The target is a DUF7716 domain-containing protein from Pseudomonas xanthosomatis, and the sequence used here may be just one domain of it. The site is a largely acidic surface of helices and loops, dotted with aromatic side chains.

Target sequence: MPEFTRISLREALTNVETLDGDHSLYLPQNIALWTAHCLAIVEDPDAFEDYDAWDNPCEMAAIGYRYVLQCDDLISISEHLRETHPAPTYEQLFEAFIFYFENDAFI

Starting binder, an 85-residue minibinder: NPYKGKSDEELIALMRKEAEEAKAEIERIAKEYTGKEKSKLLRRALREFLKTVRKIAQGASPEVQRQRIMLEGEQKAIAFGLIRQ

The predicted pose of the binder on its target:
């Protein structure tokens, strides 16, 4: 089985500029687990062959993960937040991330 | 930002043009490919469209955002309909 690149959610949200915008972010299916130390998977969506009925890669579903957002979305969320918060805290980035995920809109 | 300074009408027109182009590409892929290769290429085309319209709509008014969401939904329906064939 291929090994996936894992980084903490804190690292992903605070260092969005290090991410490949064409990669996707995967997190546990249960949102209650999306803590700062939660291990996110960042992977090229083209690395997956099989998808389930919810458009989630079967390999991610098998380990209890789900597609969340494209990394380009994370970059855009950070850019938008910085218009009003030039040095955002992790908590502010996380709030903006959750808002975007839940509302398909910037905070 | 190449979209800065554009009116709502201009941004909506750009997103509609992108949607027309994405639909044409999606239909071309569905004609030329089958199986898992078709599925991969259709998902890729959809992701590129979503990325483009989100950049066009970045920082834009609620009306532009509503139009973006509508166009995204339409393209998702087209692409996934063809993936499931």
């Amino acid at each position: 089985m291929p090994e996936f690149t894992r980084i903490s959610l804190r690292e992903a949200l605070t260092n969005v500029e290090t991410l490949d915008g064409d990669h996707s972010l995967y997190l546990p299916q249960n949102i209650a687990l999306w803590t700062a130390h939660c291990l996110a998977i960042v992977e090229d969506p083209d690395a997956f062959e099989d998808y389930d009925a919810w458009d989630n890669p079967c390999e991610m579903a098998a380990i209890g993960y789900r597609y969340v957002l494209q990394c380009d979305d994370l970059i855009s969320i950070s850019e938008h937040l910085r218009e009003t918060h030039p040095a955002p805290t992790y908590e502010q980035l996380f709030e903006a991330f959750i808002f975007y995920f839940e509302n398909d809109a910037f905070i | 930002n190449p979209y800065k300074g554009k009116s709502d009408e201009e941004l909506i027109a750009l997103m509609r043009k992108e949607a027309e182009e994405a639909k044409a590409e999606i239909e071309r892929i569905a004609k030329e490919y089958t199986g898992k290769e078709k599925s991969k290429l259709l998902r890729r085309a959809l992701r590129e469209f979503l990325k483009t319209v989100r950049k066009i709509a970045q920082g834009a008014s609620p009306e532009v955002q509503r139009q973006r969401i509508m166009l995204e939904g339409e393209q998702k329906a087209i692409a996934f309909g063809l993936i499931r064939q």

The binder met this surface mainly through its second helix, where a run of lysines and arginines faced the target's aspartates and glutamates, with a few more contacts from its third helix. Each round mutated the best binder so far, called the reference, and was judged against it. All structures and effects were computed by comparing predicted interfaces, and none was measured.

The first round combined Leu50Val and Gln65His, and the pair ranked worse. In the binder's second helix, Leu50 had brushed the target's Gln70, which the shorter valine no longer did. His65, in the third helix, only grazed the target's Asp104. Elsewhere, the binder's Lys40 lost its salt bridge to the target's Glu49, and its Arg54 stopped packing against the target's Asp73.

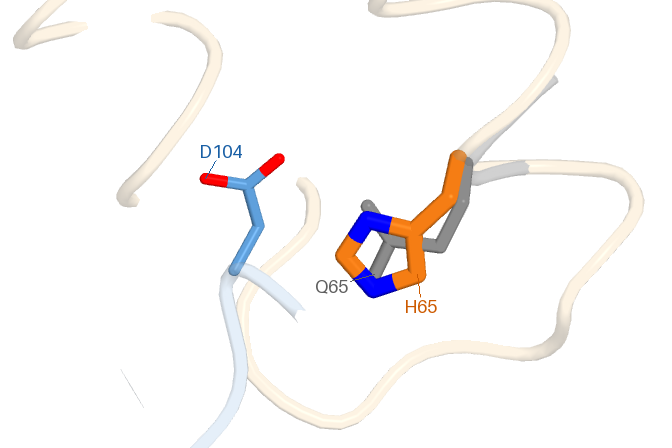
Gln65His near the target's Asp104, with the old binder laid onto the new pose; in the close-ups, old side chains are gray, new ones orange and target residues blue. Only one of the repeated predictions is pictured each time, with dashes for its possible hydrogen bonds; the text counts only contacts that most of the models share.

Round two tried Arg54Leu alone, and the predicted effect was strongly negative. This second-helix arginine had lain against the target's Asp73 and formed salt bridges with both that residue and Asp104. With leucine, the model could not place the binder reliably. A short, oily side chain presumably made a poor neighbor for two carboxylates.

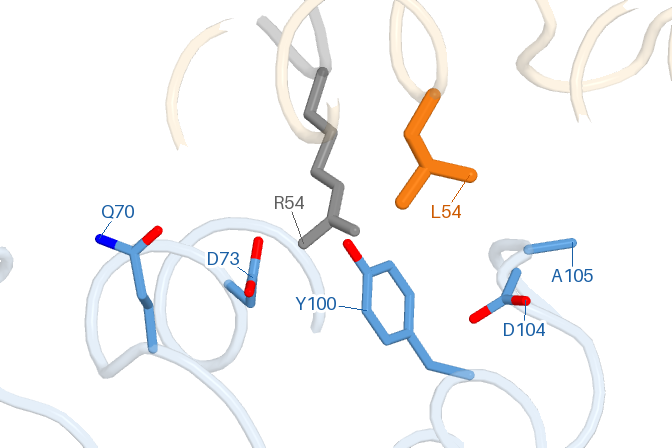
Arg54Leu with the target's Gln70, Asp73, Tyr100, Asp104 and Ala105.

Arg44Tyr and Glu72Val came next, and together they were predicted to destabilize the complex greatly. The binder's Arg44, in the second helix, had paired with the target's Asp46, while its Glu72, in the third, sat close to the like-charged Asp104 of the target. No dependable pose emerged. Any relief from removing that repulsion may have been outweighed by losing the salt bridge.

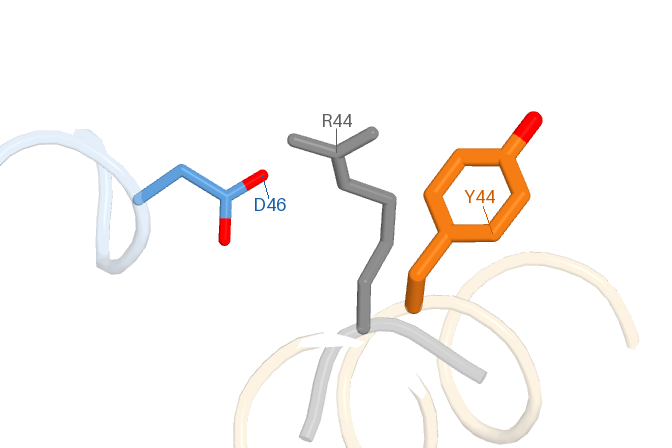
Arg44Tyr beside the target's Asp46.

Round four paired Gln58His with Glu72Asp and ranked worse. In the loop after the binder's second helix, Gln58 had only skimmed the target's Ser76 and Glu79, whereas histidine settled against the target's His80 and Phe106. The shorter acid at binder position 72 withdrew from the target's Asp104. Both changes looked reasonable, and the lost packing between the binder's Arg54 and the target's Asp73 offered only a possible explanation.

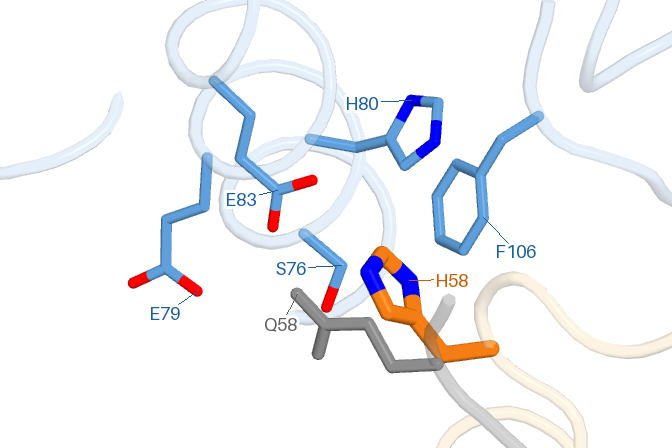
Gln58His among the target's Ser76, Glu79, His80, Glu83 and Phe106.

With Lys55Leu and Glu72Asn, the binder was far less likely to bind, by the model. Lys55, late in the second helix, had formed a salt bridge with the target's Asp72, which leucine cannot do. Asparagine removed the binder's negative charge near the target's Asp104. The variant's placement was too uncertain to show which change mattered.

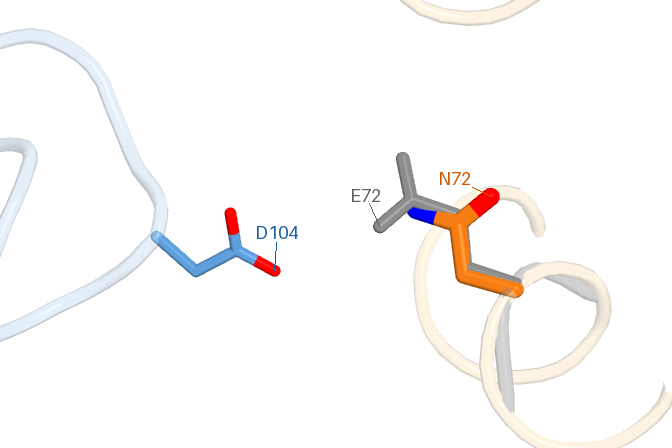
Glu72Asn near the target's Asp104, with the variant laid onto the earlier design's pose.

Round six introduced Glu18Ala and Gln58Arg, and the design ranked better. Position 18, in the binder's first helix, made no lasting target contact either way. Arg58 replaced glutamine's glancing touches with a salt bridge to the target's Glu79 and packing against Ser76 and Phe106, although the binder's Lys40 let go of the target's Glu49. Arginine's long reach and flat, charged tip plausibly suited this mix of acid and aromatic ring, but it was not tested alone. Both mutations entered the reference.

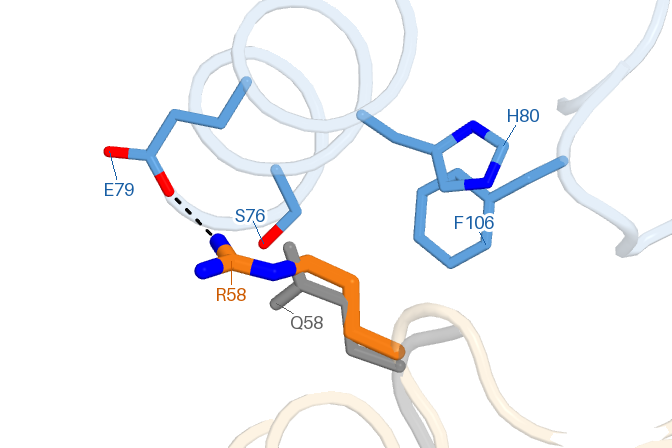
Gln58Arg with the target's Ser76, Glu79, His80 and Phe106.

The seventh round, Arg44Ala with Arg84Ala, was expected to hurt. Alanine at position 44 traded the salt bridge to the target's Asp46 for a faint touch, while position 84, at the end of the third helix, stayed clear of the target. The binder's Lys40 gained a hydrogen bond to the backbone of that same aspartate, apparently too little to compensate.

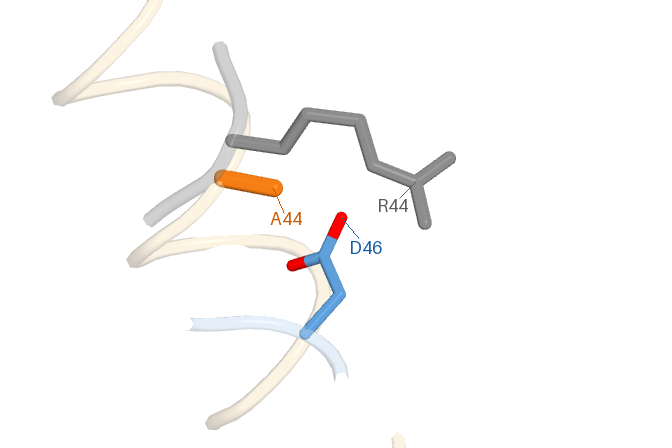
Arg44Ala next to the target's Asp46.

Arg43Glu, again with Arg84Ala, ranked far worse in round eight. The second-helix Arg43 had rested on the target's Tyr51 and paired with its Asp55. Glutamate would put a negative charge opposite that aspartate, a likely reason the model found no convincing arrangement, though the second mutation could have contributed.

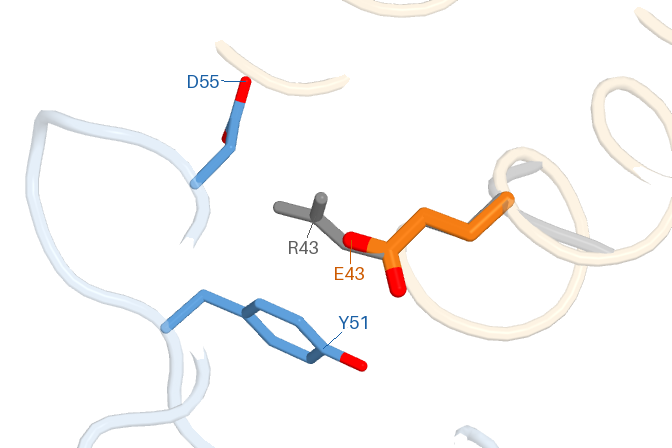
Arg43Glu near the target's Tyr51 and Asp55, with the variant laid onto the earlier design's pose.

For Arg44Lys and Arg47Tyr in round nine, the predicted effect was strongly negative. Both arginines had formed salt bridges with the target's Asp46, and Arg47, one helical turn along, had also packed against the target's Pro45 and Gln70. Lysine kept one charge and tyrosine dropped the other, leaving a complex the model could not position with confidence. That aspartate may be best served by two arginines.

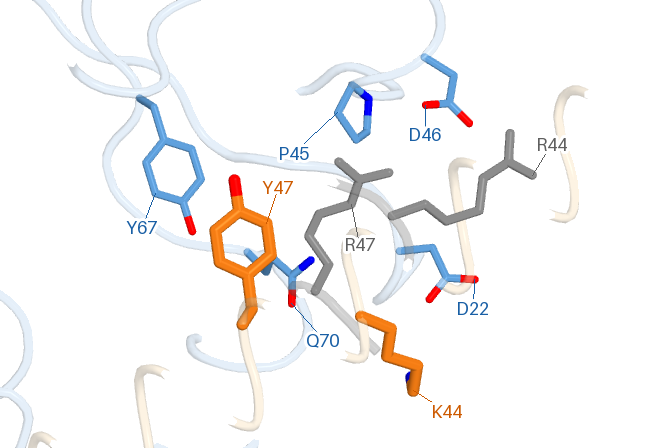
Arg47Tyr and Arg44Lys with the target's Asp22, Pro45, Asp46, Tyr67 and Gln70.

Round ten made the single mutation Lys55Arg, which was predicted to stabilize the complex. In the current reference, the binder's Lys55 no longer held a consistent target contact. Arginine restored the salt bridge to the target's Asp72, and the binder's nearby Arg58 gained packing against the target's His80. With the charge unchanged, the benefit probably came from arginine's greater reach and extra hydrogen bond donors. Arg55 was carried forward.

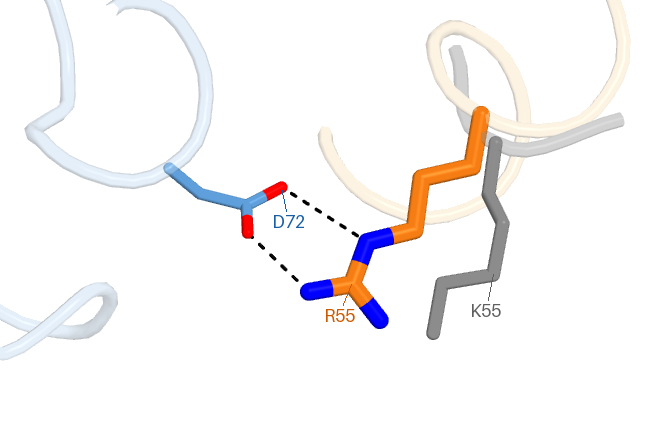
Lys55Arg beside the target's Asp72.

Arg44Ser and Leu50Phe followed, and the variant ranked far worse. Serine lost touch with the target's Asp46, and phenylalanine, for all its bulk, only brushed the target's Gln70 as leucine had. The binder's Lys40 again found the aspartate's backbone, but this seemed a poor substitute for the missing salt bridge.

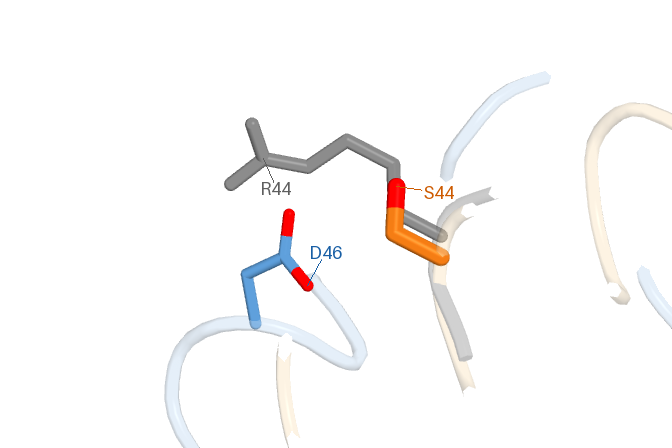
Arg44Ser near the target's Asp46.

In round twelve, Lys40His and Arg58Lys were expected to hurt a great deal. His40 packed against the target's Asp46 much as lysine had. Lys58 kept the salt bridge to the target's Glu79 but gave up the packing on Ser76, His80 and Phe106, suggesting that charge alone was not enough there. Farther off, the binder's Lys36, Arg47 and Arg68 lost contacts with the target's Glu49, Gln70 and Asp104, respectively.

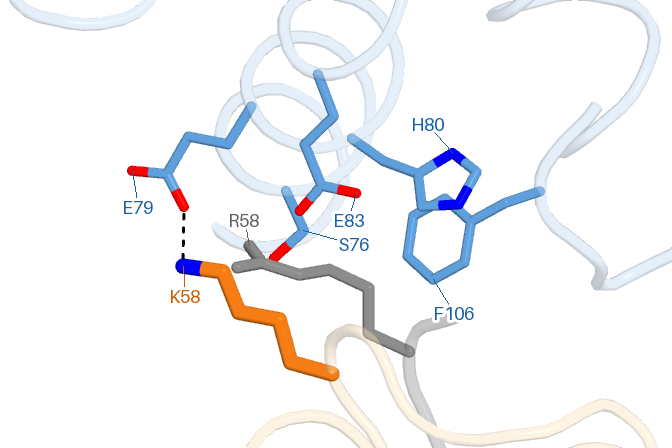
Arg58Lys among the target's Ser76, Glu79, His80, Glu83 and Phe106.

Round thirteen put Arg44Tyr together with Gly59Thr, leaving the binder much less likely to bind, by the model. Tyrosine made only slight contact with the target's Asp46, in place of a salt bridge. In the binder's loop, glycine had skimmed the target's His80 and Phe106, and threonine merely skimmed His80 and Glu83. The bridge between the binder's Lys36 and the target's Glu49 also disappeared, so the variant gave up two ion pairs for nothing substantial.

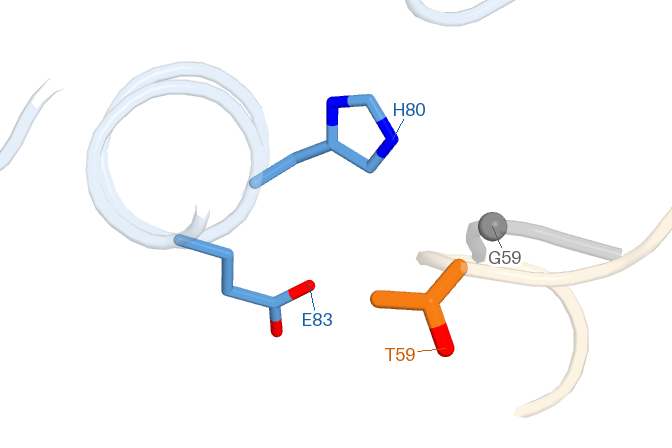
Gly59Thr near the target's His80 and Glu83.

Glu48Leu, tested alone in round fourteen, made essentially no predicted difference. The second-helix glutamate had sat near the target's Asp22, and leucine removed that pairing of like charges without adding a contact. The binder's Lys36 lost its bridge to the target's Glu49. Either the repulsion was mild or the two changes offset each other, and the reference stood.

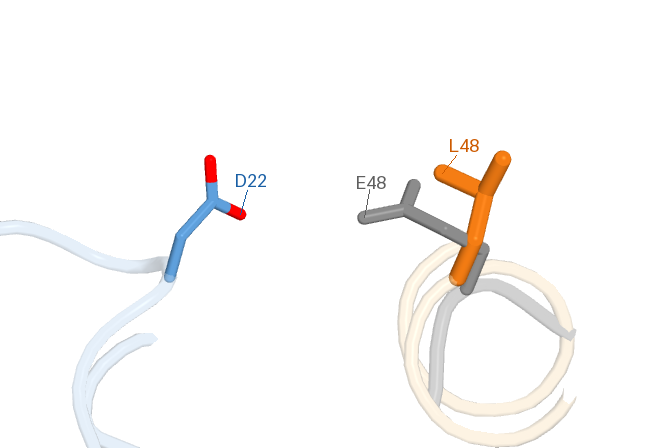
Glu48Leu near the target's Asp22.

Ile26Leu and Glu48Asn then ranked about level with the reference, which stayed in place. Position 26, in the binder's first helix, did not engage the target with either side chain. Asn48 removed the charge near the target's Asp22 and formed nothing new, adding to the impression that this repulsion cost little.

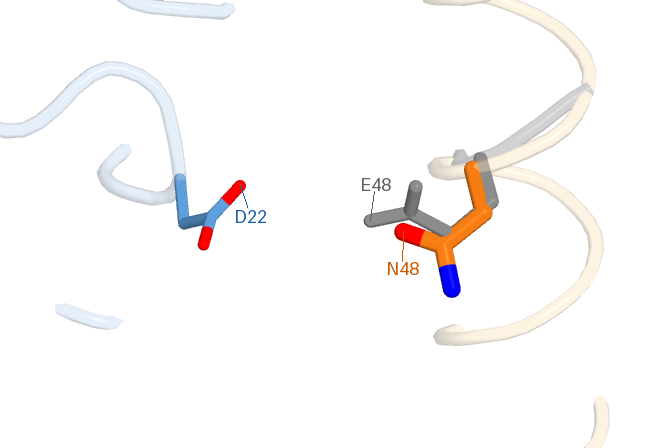
Glu48Asn near the target's Asp22.

Round sixteen brought Leu50His and Thr52Ile, and the predicted effect was positive. Where leucine had only grazed the target's Gln70, His50 packed against Asp73 and hydrogen-bonded to it. Its second-helix neighbor at position 52 had no stable target contact before or after. The binder's Arg58 gained a hydrogen bond to the backbone of the target's Ser76, while its Arg54 and Arg68 lost salt bridges to the target's Asp73 and Asp104, respectively. A polar ring can offer an aspartate a hydrogen bond that leucine, valine and phenylalanine cannot, which may explain the gain, although Ile52 could have played a part. Both joined the reference.

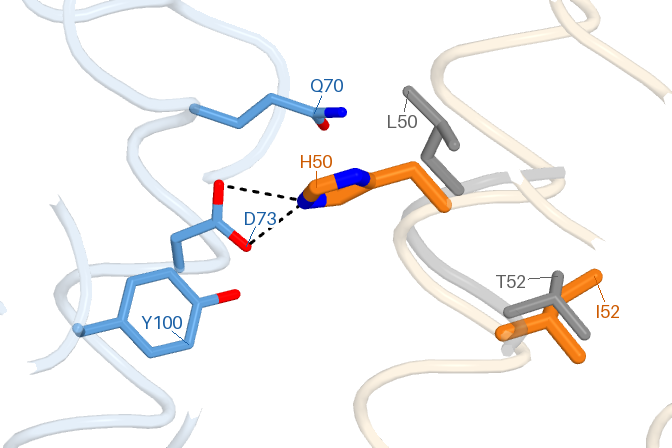
Leu50His and Thr52Ile with the target's Gln70, Asp73 and Tyr100.

Arg55Lys with Phe80Lys ranked worse in round seventeen. The binder's Arg55 had by now been bridging the target's Asp72 and Glu79, whereas lysine hardly reached Asp72. In the third helix, Lys80 replaced phenylalanine's packing against the target's Asp55 with a salt bridge. The binder's Arg58 picked up a bridge to the target's Glu83 but lost its hydrogen bonds to Ser76. The result agreed with the earlier preference for arginine at position 55, though the two mutations could not be separated.

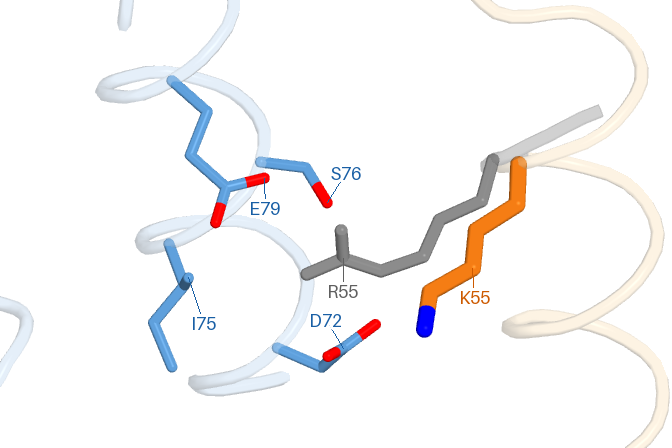
Arg55Lys with the target's Asp72, Ile75, Ser76 and Glu79.

Round eighteen tried Lys36Phe and Lys51Arg, which were predicted to destabilize the complex substantially. Early in the second helix, phenylalanine kept the packing against the target's Glu49 but lost lysine's salt bridges to Glu49 and Asp50. Arg51 retained the bridge to the target's Asp22 and the packing on Asp72, and added a bridge to the latter. The binder's Arg58 again lost its hydrogen bonds to the target's Ser76. The missing charge at position 36 was a plausible cause, but neither mutation was tried alone.

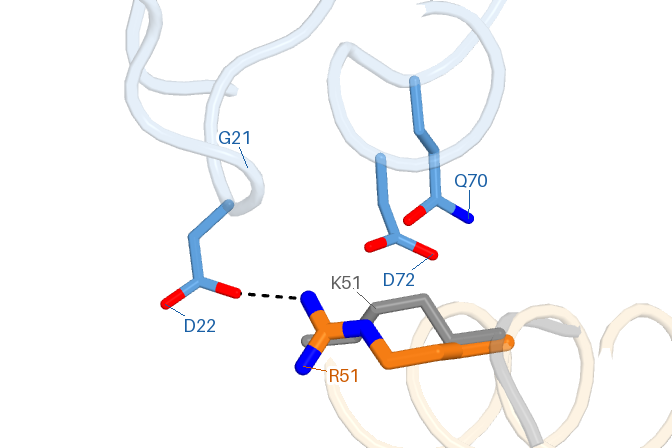
Lys51Arg with the target's Gly21, Asp22, Gln70 and Asp72.

The best design overall was the one from round sixteen, carrying Glu18Ala, Leu50His, Thr52Ile, Lys55Arg and Gln58Arg. It ranked far better than the starting binder, and its interface was predicted with confidence.

Final binder: NPYKGKSDEELIALMRKAAEEAKAEIERIAKEYTGKEKSKLLRRALREFHKIVRRIARGASPEVQRQRIMLEGEQKAIAFGLIRQ

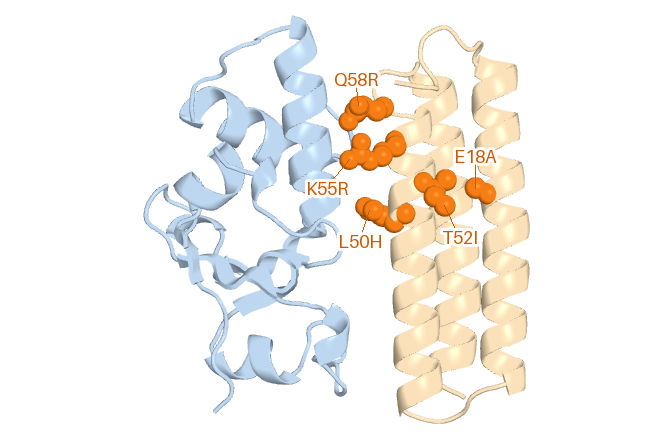
The whole final complex, with the target in pale blue, the binder in pale orange and the side chains that differ from the start as orange spheres.

For this target, the predictions favored a helix lined with long, positive side chains. In the best design, the binder's Lys36 paired with the target's Glu49 and Asp50, Arg43 with Asp55, Arg44 and Arg47 with Asp46, and Lys51 with Asp22. The binder's Arg54 bridged to the target's Asp104 while packing and hydrogen-bonding against Tyr100. Arginine was preferred to lysine at binder position 55, facing the target's Asp72 and Glu79, and apparently at position 58, where it combined a bridge to the target's Glu79 with hydrogen bonds to Ser76 and packing on His80 and Phe106. At binder position 50, a histidine able to hydrogen-bond to the target's Asp73 looked more suitable than a hydrophobic residue. The evidence was cleanest for positions 54 and 55, which were mutated singly.

The predictions argued against replacing these basic residues with hydrophobic, small or acidic ones, and against assuming that lysine can stand in for arginine: every variant that gave up Arg44 ranked lower. Removing like-charge neighbors at binder positions 48 and 72 brought no predicted gain in the combinations tried. What the model seemed to favor most were side chains that reached a target carboxylate and also packed or hydrogen-bonded around it.